# Editing an antibody Fv against a winged helix protein

The target is a winged helix DNA-binding domain-containing protein from Bacillales.

Target sequence: MSDNLLDAIDDTIHAKARLGIMSLLMVHGECDFSFLRGELGLTEGNLGNHIRVLEEAAYIQVNKTFAGRRPKTICSPTQLGLDMFHQYIEGLEKIIQMARSMKKETE

Starting Fv, numbered sequentially along each chain: VH: QVQLVQSGAEVKKPGASVKVSCKASGYTKTVYLMHWVRQAPGQRLEWMGWILLEEDFEKYSQKFQGRVTITRDTSASTAYMELSSLRSEDTAVYYCAGAAFNFGSKRFLDYWGQGTLVTVSS VL: DIQMTQSPSTLSASVGDRVTITCRASQSVGDNLAWYQQKPGKAPKLLIYDYDKLASGVPSRFSGSGSGTEFTLTISSLQPDDFATYYCQQRRRSPSTFGQGTKVEIK

All structures and binding outcomes here are computer predictions, not measurements.

## Step 1: heavy S105G

Heavy Ser105, in CDR-H3, makes no consistent contact with the target. With glycine there, the design ranks better and becomes the parent. Gly105 only grazes target Asp10, Tyr59 and Met84, so the gain may come from a loop shape that serine adopts less readily.

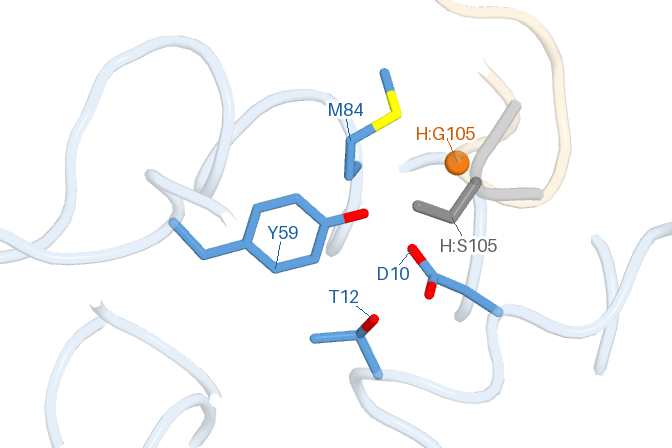
Heavy S105G, with the old residue gray, the new one orange, and target Asp10, Thr12, Tyr59 and Met84 blue. Dashes in these pictures mark polar contacts in a single prediction; the text goes by what most predictions agree on, which may be fewer bonds.

## Step 2: heavy Y32F, N102R and G104Y

Heavy Tyr32 in CDR-H1 rests against target Gln79, Leu80 and Asp83, hydrogen bonding to Asp83. In CDR-H3, Asn102 brushes target Met84 and Gln87, while Gly104 skims target Asp7, Ala8, Asp10 and Gln87.

The combination ranks far worse and is dropped. It cannot be placed reliably on the target; the lost hydroxyl or the added loop bulk could be responsible.

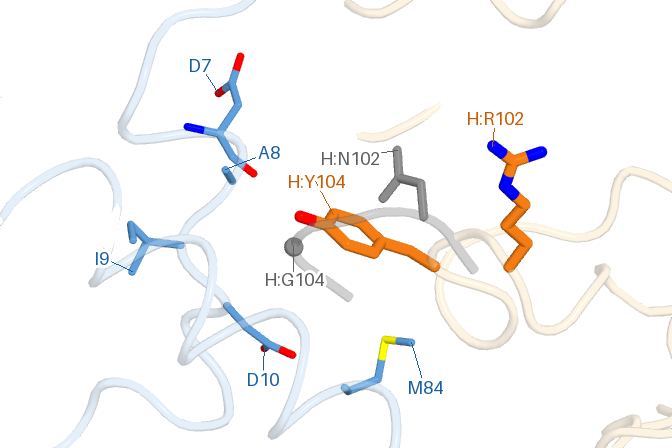
Heavy G104Y and N102R laid onto the parent's pose, with target Asp7, Ala8, Ile9, Asp10 and Met84.

## Step 3: light S94L

Light Ser94 in CDR-L3 just reaches target Glu56. Leucine ranks far better and is carried forward.

Leu94 lies against Glu56 and hydrogen bonds to it through the backbone, while light Arg93 gains a salt bridge to the same glutamate. The larger nonpolar side chain probably helps seat the loop. Light Asp31 also ends up near target Asp11, a potentially repulsive pairing.

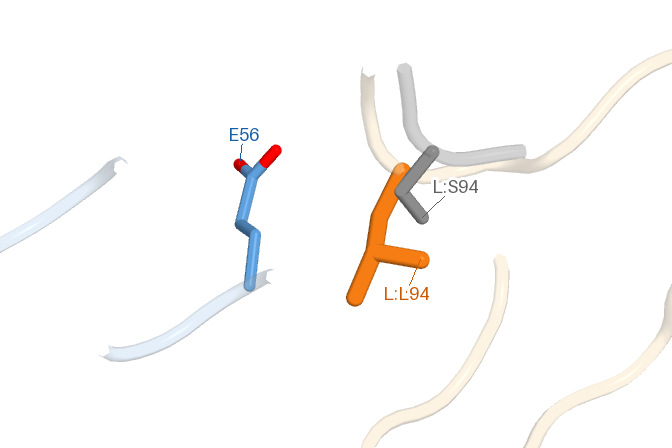
Light S94L beside target Glu56.

## Step 4: heavy E54N

Heavy Glu54 in CDR-H2 sits against target Gln79. Asparagine ranks about the same, so the parent stays. Asn54 scarcely reaches Gln79, and heavy Tyr32, Glu55 and Phe103 each lose some packing. Neither those contacts nor this negative charge seems essential.

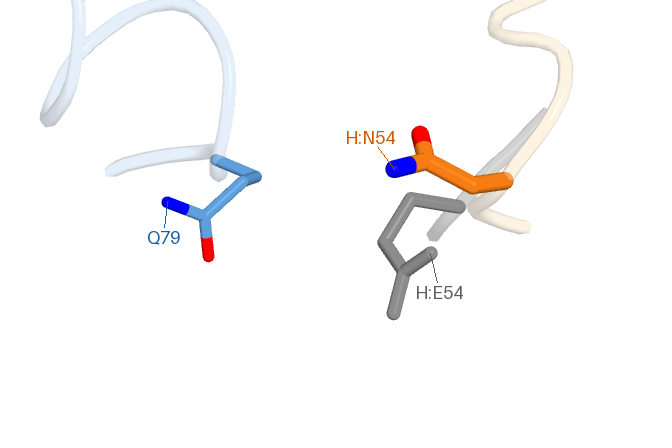
Heavy E54N beside target Gln79.

## Step 5: heavy Y32F, L52F and F103L

Heavy Tyr32 hydrogen bonds to target Asp83, Leu52 in CDR-H2 covers target Ala58 and Thr78, and Phe103 in CDR-H3 meets target Ala8, Gln87 and Glu90.

This variant ranks far worse and is discarded. No dependable binding arrangement emerges, so contacts cannot identify the cause, although Y32F is shared with step 2.

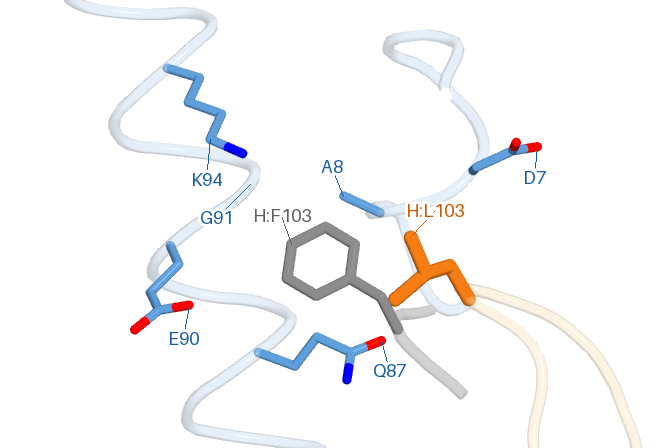
Heavy F103L with target Asp7, Ala8, Gln87, Glu90, Gly91 and Lys94.

## Step 6: light Y51A

Light Tyr51 in CDR-L2 has no stable target contact. Trimming it leaves the ranking essentially unchanged, and the parent keeps tyrosine. Alanine makes no steady contact either, suggesting that the ring contributes little here.

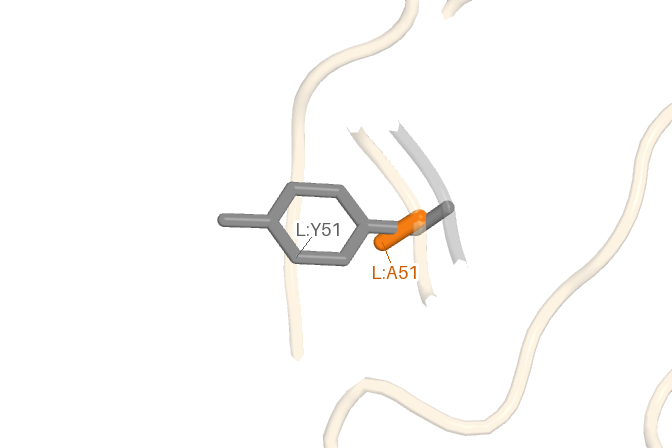
Light Y51A, with no target residue near enough to draw.

## Step 7: heavy G104Y

Heavy Gly104 lightly touches target Asp7, Ala8, Asp10 and Gln87. On its own, the tyrosine edit ranks worse and is not kept.

The ring packs against target Asp7 and Ala8, but heavy Phe103 loses Ala8 and heavy Tyr32 loses target Gln79. The extra bulk probably gains its contacts by disturbing existing ones.

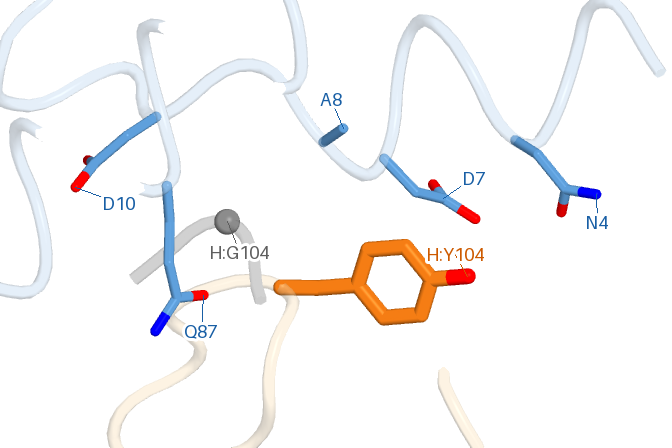
Heavy G104Y with target Asn4, Asp7, Ala8, Asp10 and Gln87.

## Step 8: light L94D

Light Leu94 engages target Glu56 through packing and a backbone hydrogen bond. Aspartate ranks worse, so leucine stays.

Both interactions survive, but a negative charge now sits beside the glutamate. Repulsion is the likely cost, even though light Asp31 no longer lies close to target Asp11.

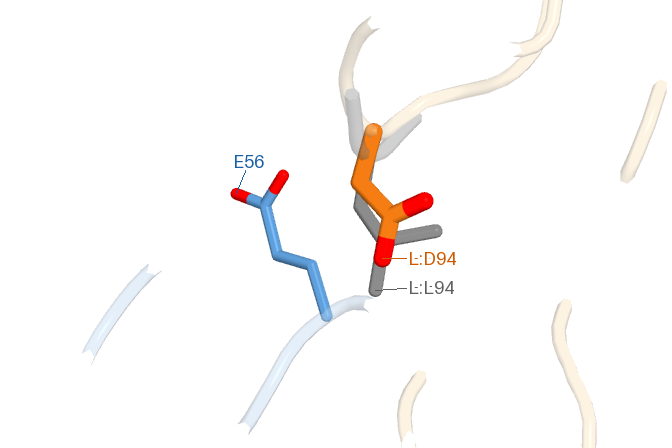
Light L94D beside target Glu56.

## Step 9: heavy L52Q

Heavy Leu52 lies against target Ala58 and Thr78. Glutamine ranks level with the parent and is not adopted. It makes only glancing contact with target Ala58, Gln61 and Thr78, so close hydrophobic packing here appears dispensable.

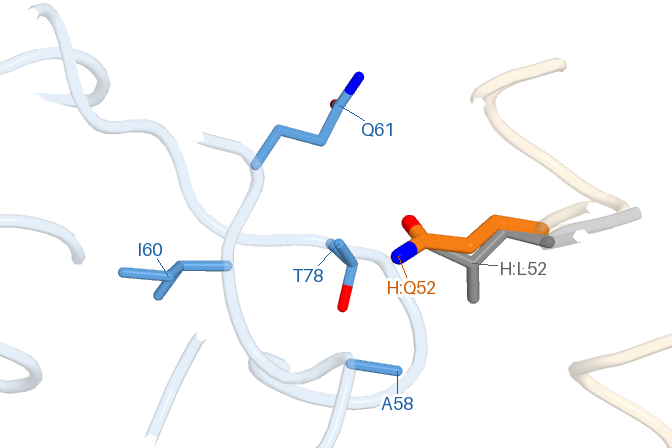
Heavy L52Q with target Ala58, Ile60, Gln61 and Thr78.

## Step 10: heavy L33F and L52F, light L94F

Heavy Leu33 in CDR-H1 contacts target Ala58, heavy Leu52 contacts target Ala58 and Thr78, and light Leu94 holds target Glu56. With all three turned to phenylalanine, the design ranks far worse, and the parent stands.

The prediction settles on no reliable complex. Rigid rings may crowd the space around Ala58, but no single edit can be blamed.

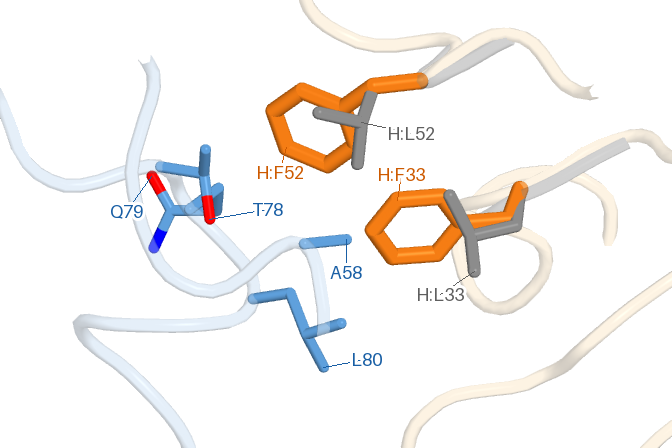
Heavy L33F and L52F laid onto the parent's pose, with target Ala58, Thr78, Gln79 and Leu80.

## Step 11: heavy F101Y, light D31S and R92K

Heavy Phe101 in CDR-H3 covers target Leu80 and Met84. Light Asp31 in CDR-L1 sits near target Asp11, and light Arg92 in CDR-L3 brushes target Glu56. Together the edits rank better, giving a new parent.

Tyr101 keeps the hydrophobic packing, Lys92 still only grazes Glu56, and Ser31 has no steady contact. Relief of the repulsion between aspartates is a plausible reason, though none of these edits is tested alone.

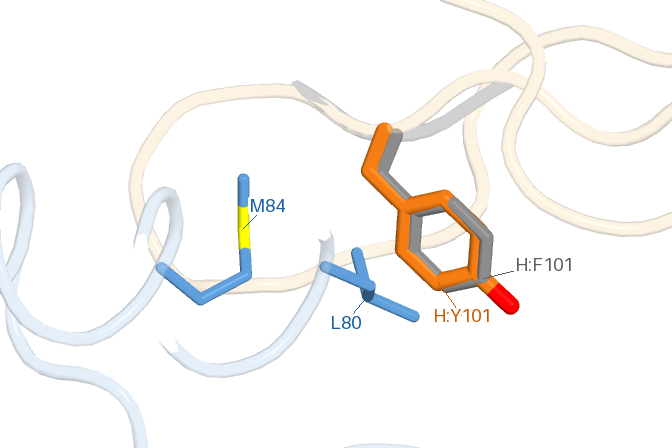
Heavy F101Y with target Leu80 and Met84.

## Step 12: heavy W50R

Heavy Trp50 in CDR-H2 rests on target Ala58. The ranking hardly moves with arginine, so tryptophan stays.

Arg50 keeps that contact and hydrogen bonds to the backbone of target Glu55 and Glu56. Light Arg93 gains packing against target Arg52, while heavy Leu52 loses Ala58. The new bonds may merely offset that loss and the cost of partly burying a charge.

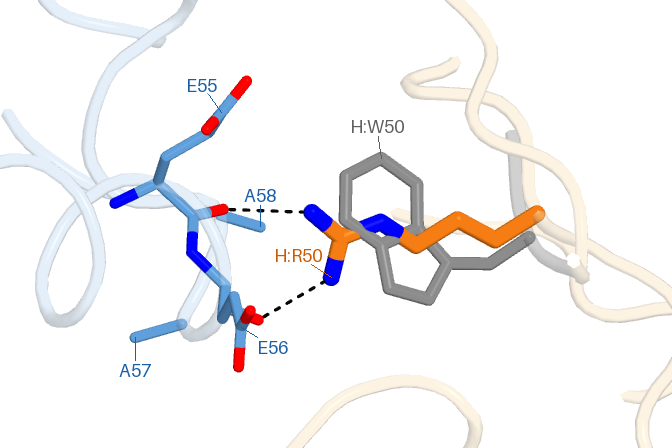
Heavy W50R with target Glu55, Glu56, Ala57 and Ala58.

## Step 13: heavy Y32F

Heavy Tyr32 contacts target Gln79, Leu80 and Asp83, with a hydrogen bond to Asp83. Without its hydroxyl, the design ranks worse and is set aside.

Phe32 has no stable contact, and the pose shifts: heavy Val31 and Leu52 pick up target Leu80, heavy Phe57 picks up target Ala58, and heavy Glu54 and Glu55 lose packing. The hydrogen bond probably anchors the ring, and its loss may have contributed in steps 2 and 5.

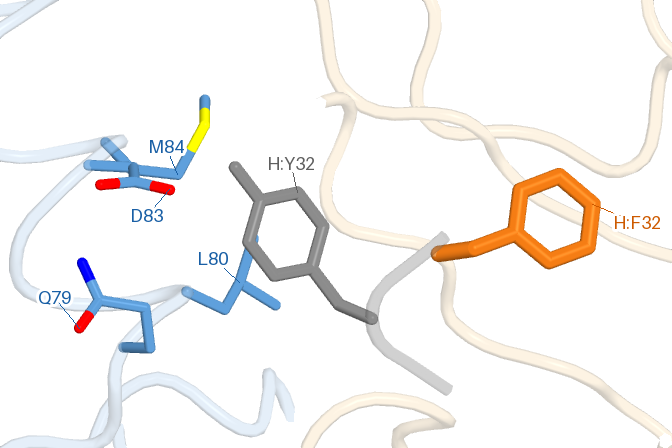
Heavy Y32F with target Gln79, Leu80, Asp83 and Met84.

## Step 14: heavy L52N and Y101F, light L94A

Heavy Leu52 meets target Ala58 and Thr78, heavy Tyr101 covers target Leu80 and Met84, and light Leu94 holds target Glu56. The edited design ranks far worse and is rejected.

Asn52, Phe101 and Ala94 merely skim target Thr78, Gln87 and Glu56, respectively. Loosening several patches at once likely outweighs the new contacts made by heavy Phe57, Gly104 and Arg107.

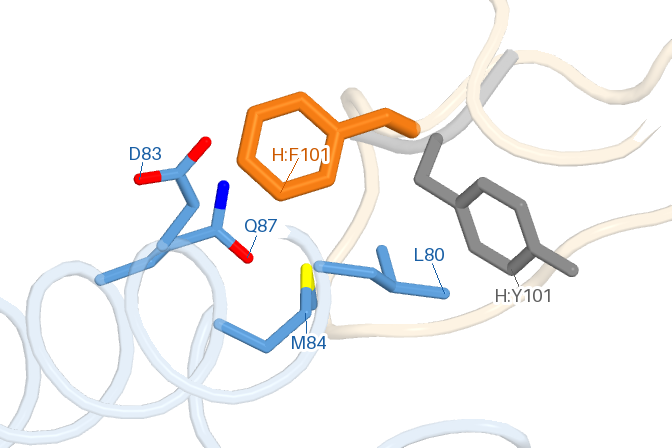
Heavy Y101F with target Leu80, Asp83, Met84 and Gln87.

## Step 15: heavy F103L

In this parent, heavy Phe103 lies against target Gln87 and hydrogen bonds to it through the backbone. Leucine ranks about equally and is not retained. It only brushes target Asp7, Ala8 and Gln87, so the contacts do not explain why the ranking holds.

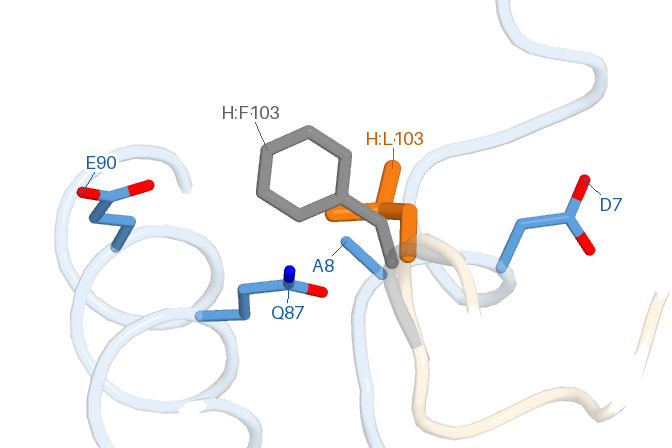
Heavy F103L with target Asp7, Ala8, Gln87 and Glu90.

## Step 16: heavy G105N

Heavy Gly105 grazes target Asp10, Tyr59 and Met84. Asparagine makes no real difference to the ranking, and glycine stays.

Asn105 has no consistent contact, and heavy Glu54 loses its packing against target Gln79. Glycine and asparagine both tolerate unusual backbone angles, which fits a role in shaping the loop.

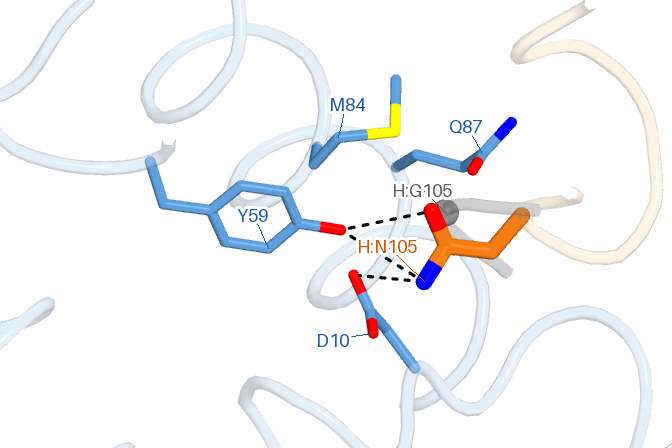
Heavy G105N with target Asp10, Tyr59, Met84 and Gln87.

## The resulting design and what the predictions favor

The best design comes from step 11 and carries heavy F101Y and S105G with light D31S, R92K and S94L. It ranks far better than the start, and its predicted interface is moderately confident.

Final Fv: VH: QVQLVQSGAEVKKPGASVKVSCKASGYTKTVYLMHWVRQAPGQRLEWMGWILLEEDFEKYSQKFQGRVTITRDTSASTAYMELSSLRSEDTAVYYCAGAAYNFGGKRFLDYWGQGTLVTVSS VL: DIQMTQSPSTLSASVGDRVTITCRASQSVGSNLAWYQQKPGKAPKLLIYDYDKLASGVPSRFSGSGSGTEFTLTISSLQPDDFATYYCQQRKRLPSTFGQGTKVEIK

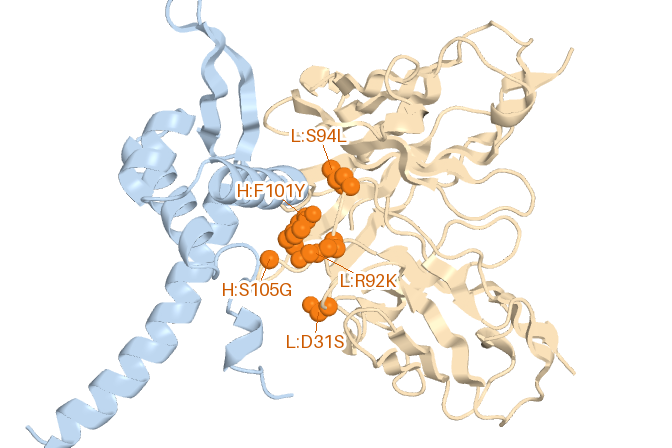
The final complex, with the target pale blue, the binder pale orange, and side chains that differ from the start as orange spheres.

The predictions most clearly favor tyrosine at heavy 32, hydrogen bonding to target Asp83, and leucine at light 94, against target Glu56. The best model also places an aromatic ring at heavy 101 over target Leu80 and Met84, and heavy Leu33, Trp50 and Leu52 around target Ala58. Positive side chains meet the acidic surface: heavy Lys59, light Arg93 and light Lys53 pair with target Glu55, Glu56 and Asp7, respectively, though no edit tests those pairs.

In CDR-H3, glycine is favored at heavy 104, and glycine or asparagine at 105. Heavy 50, 52, 54 and 103 and light 51 each tolerate the single edit tried.

For predicted binding, avoid removing the heavy Tyr32 hydroxyl, putting a large ring at heavy 104, or placing an acid at light 94. Combined edits suggest, less firmly, keeping light 31 neutral and avoiding extra rings around target Ala58.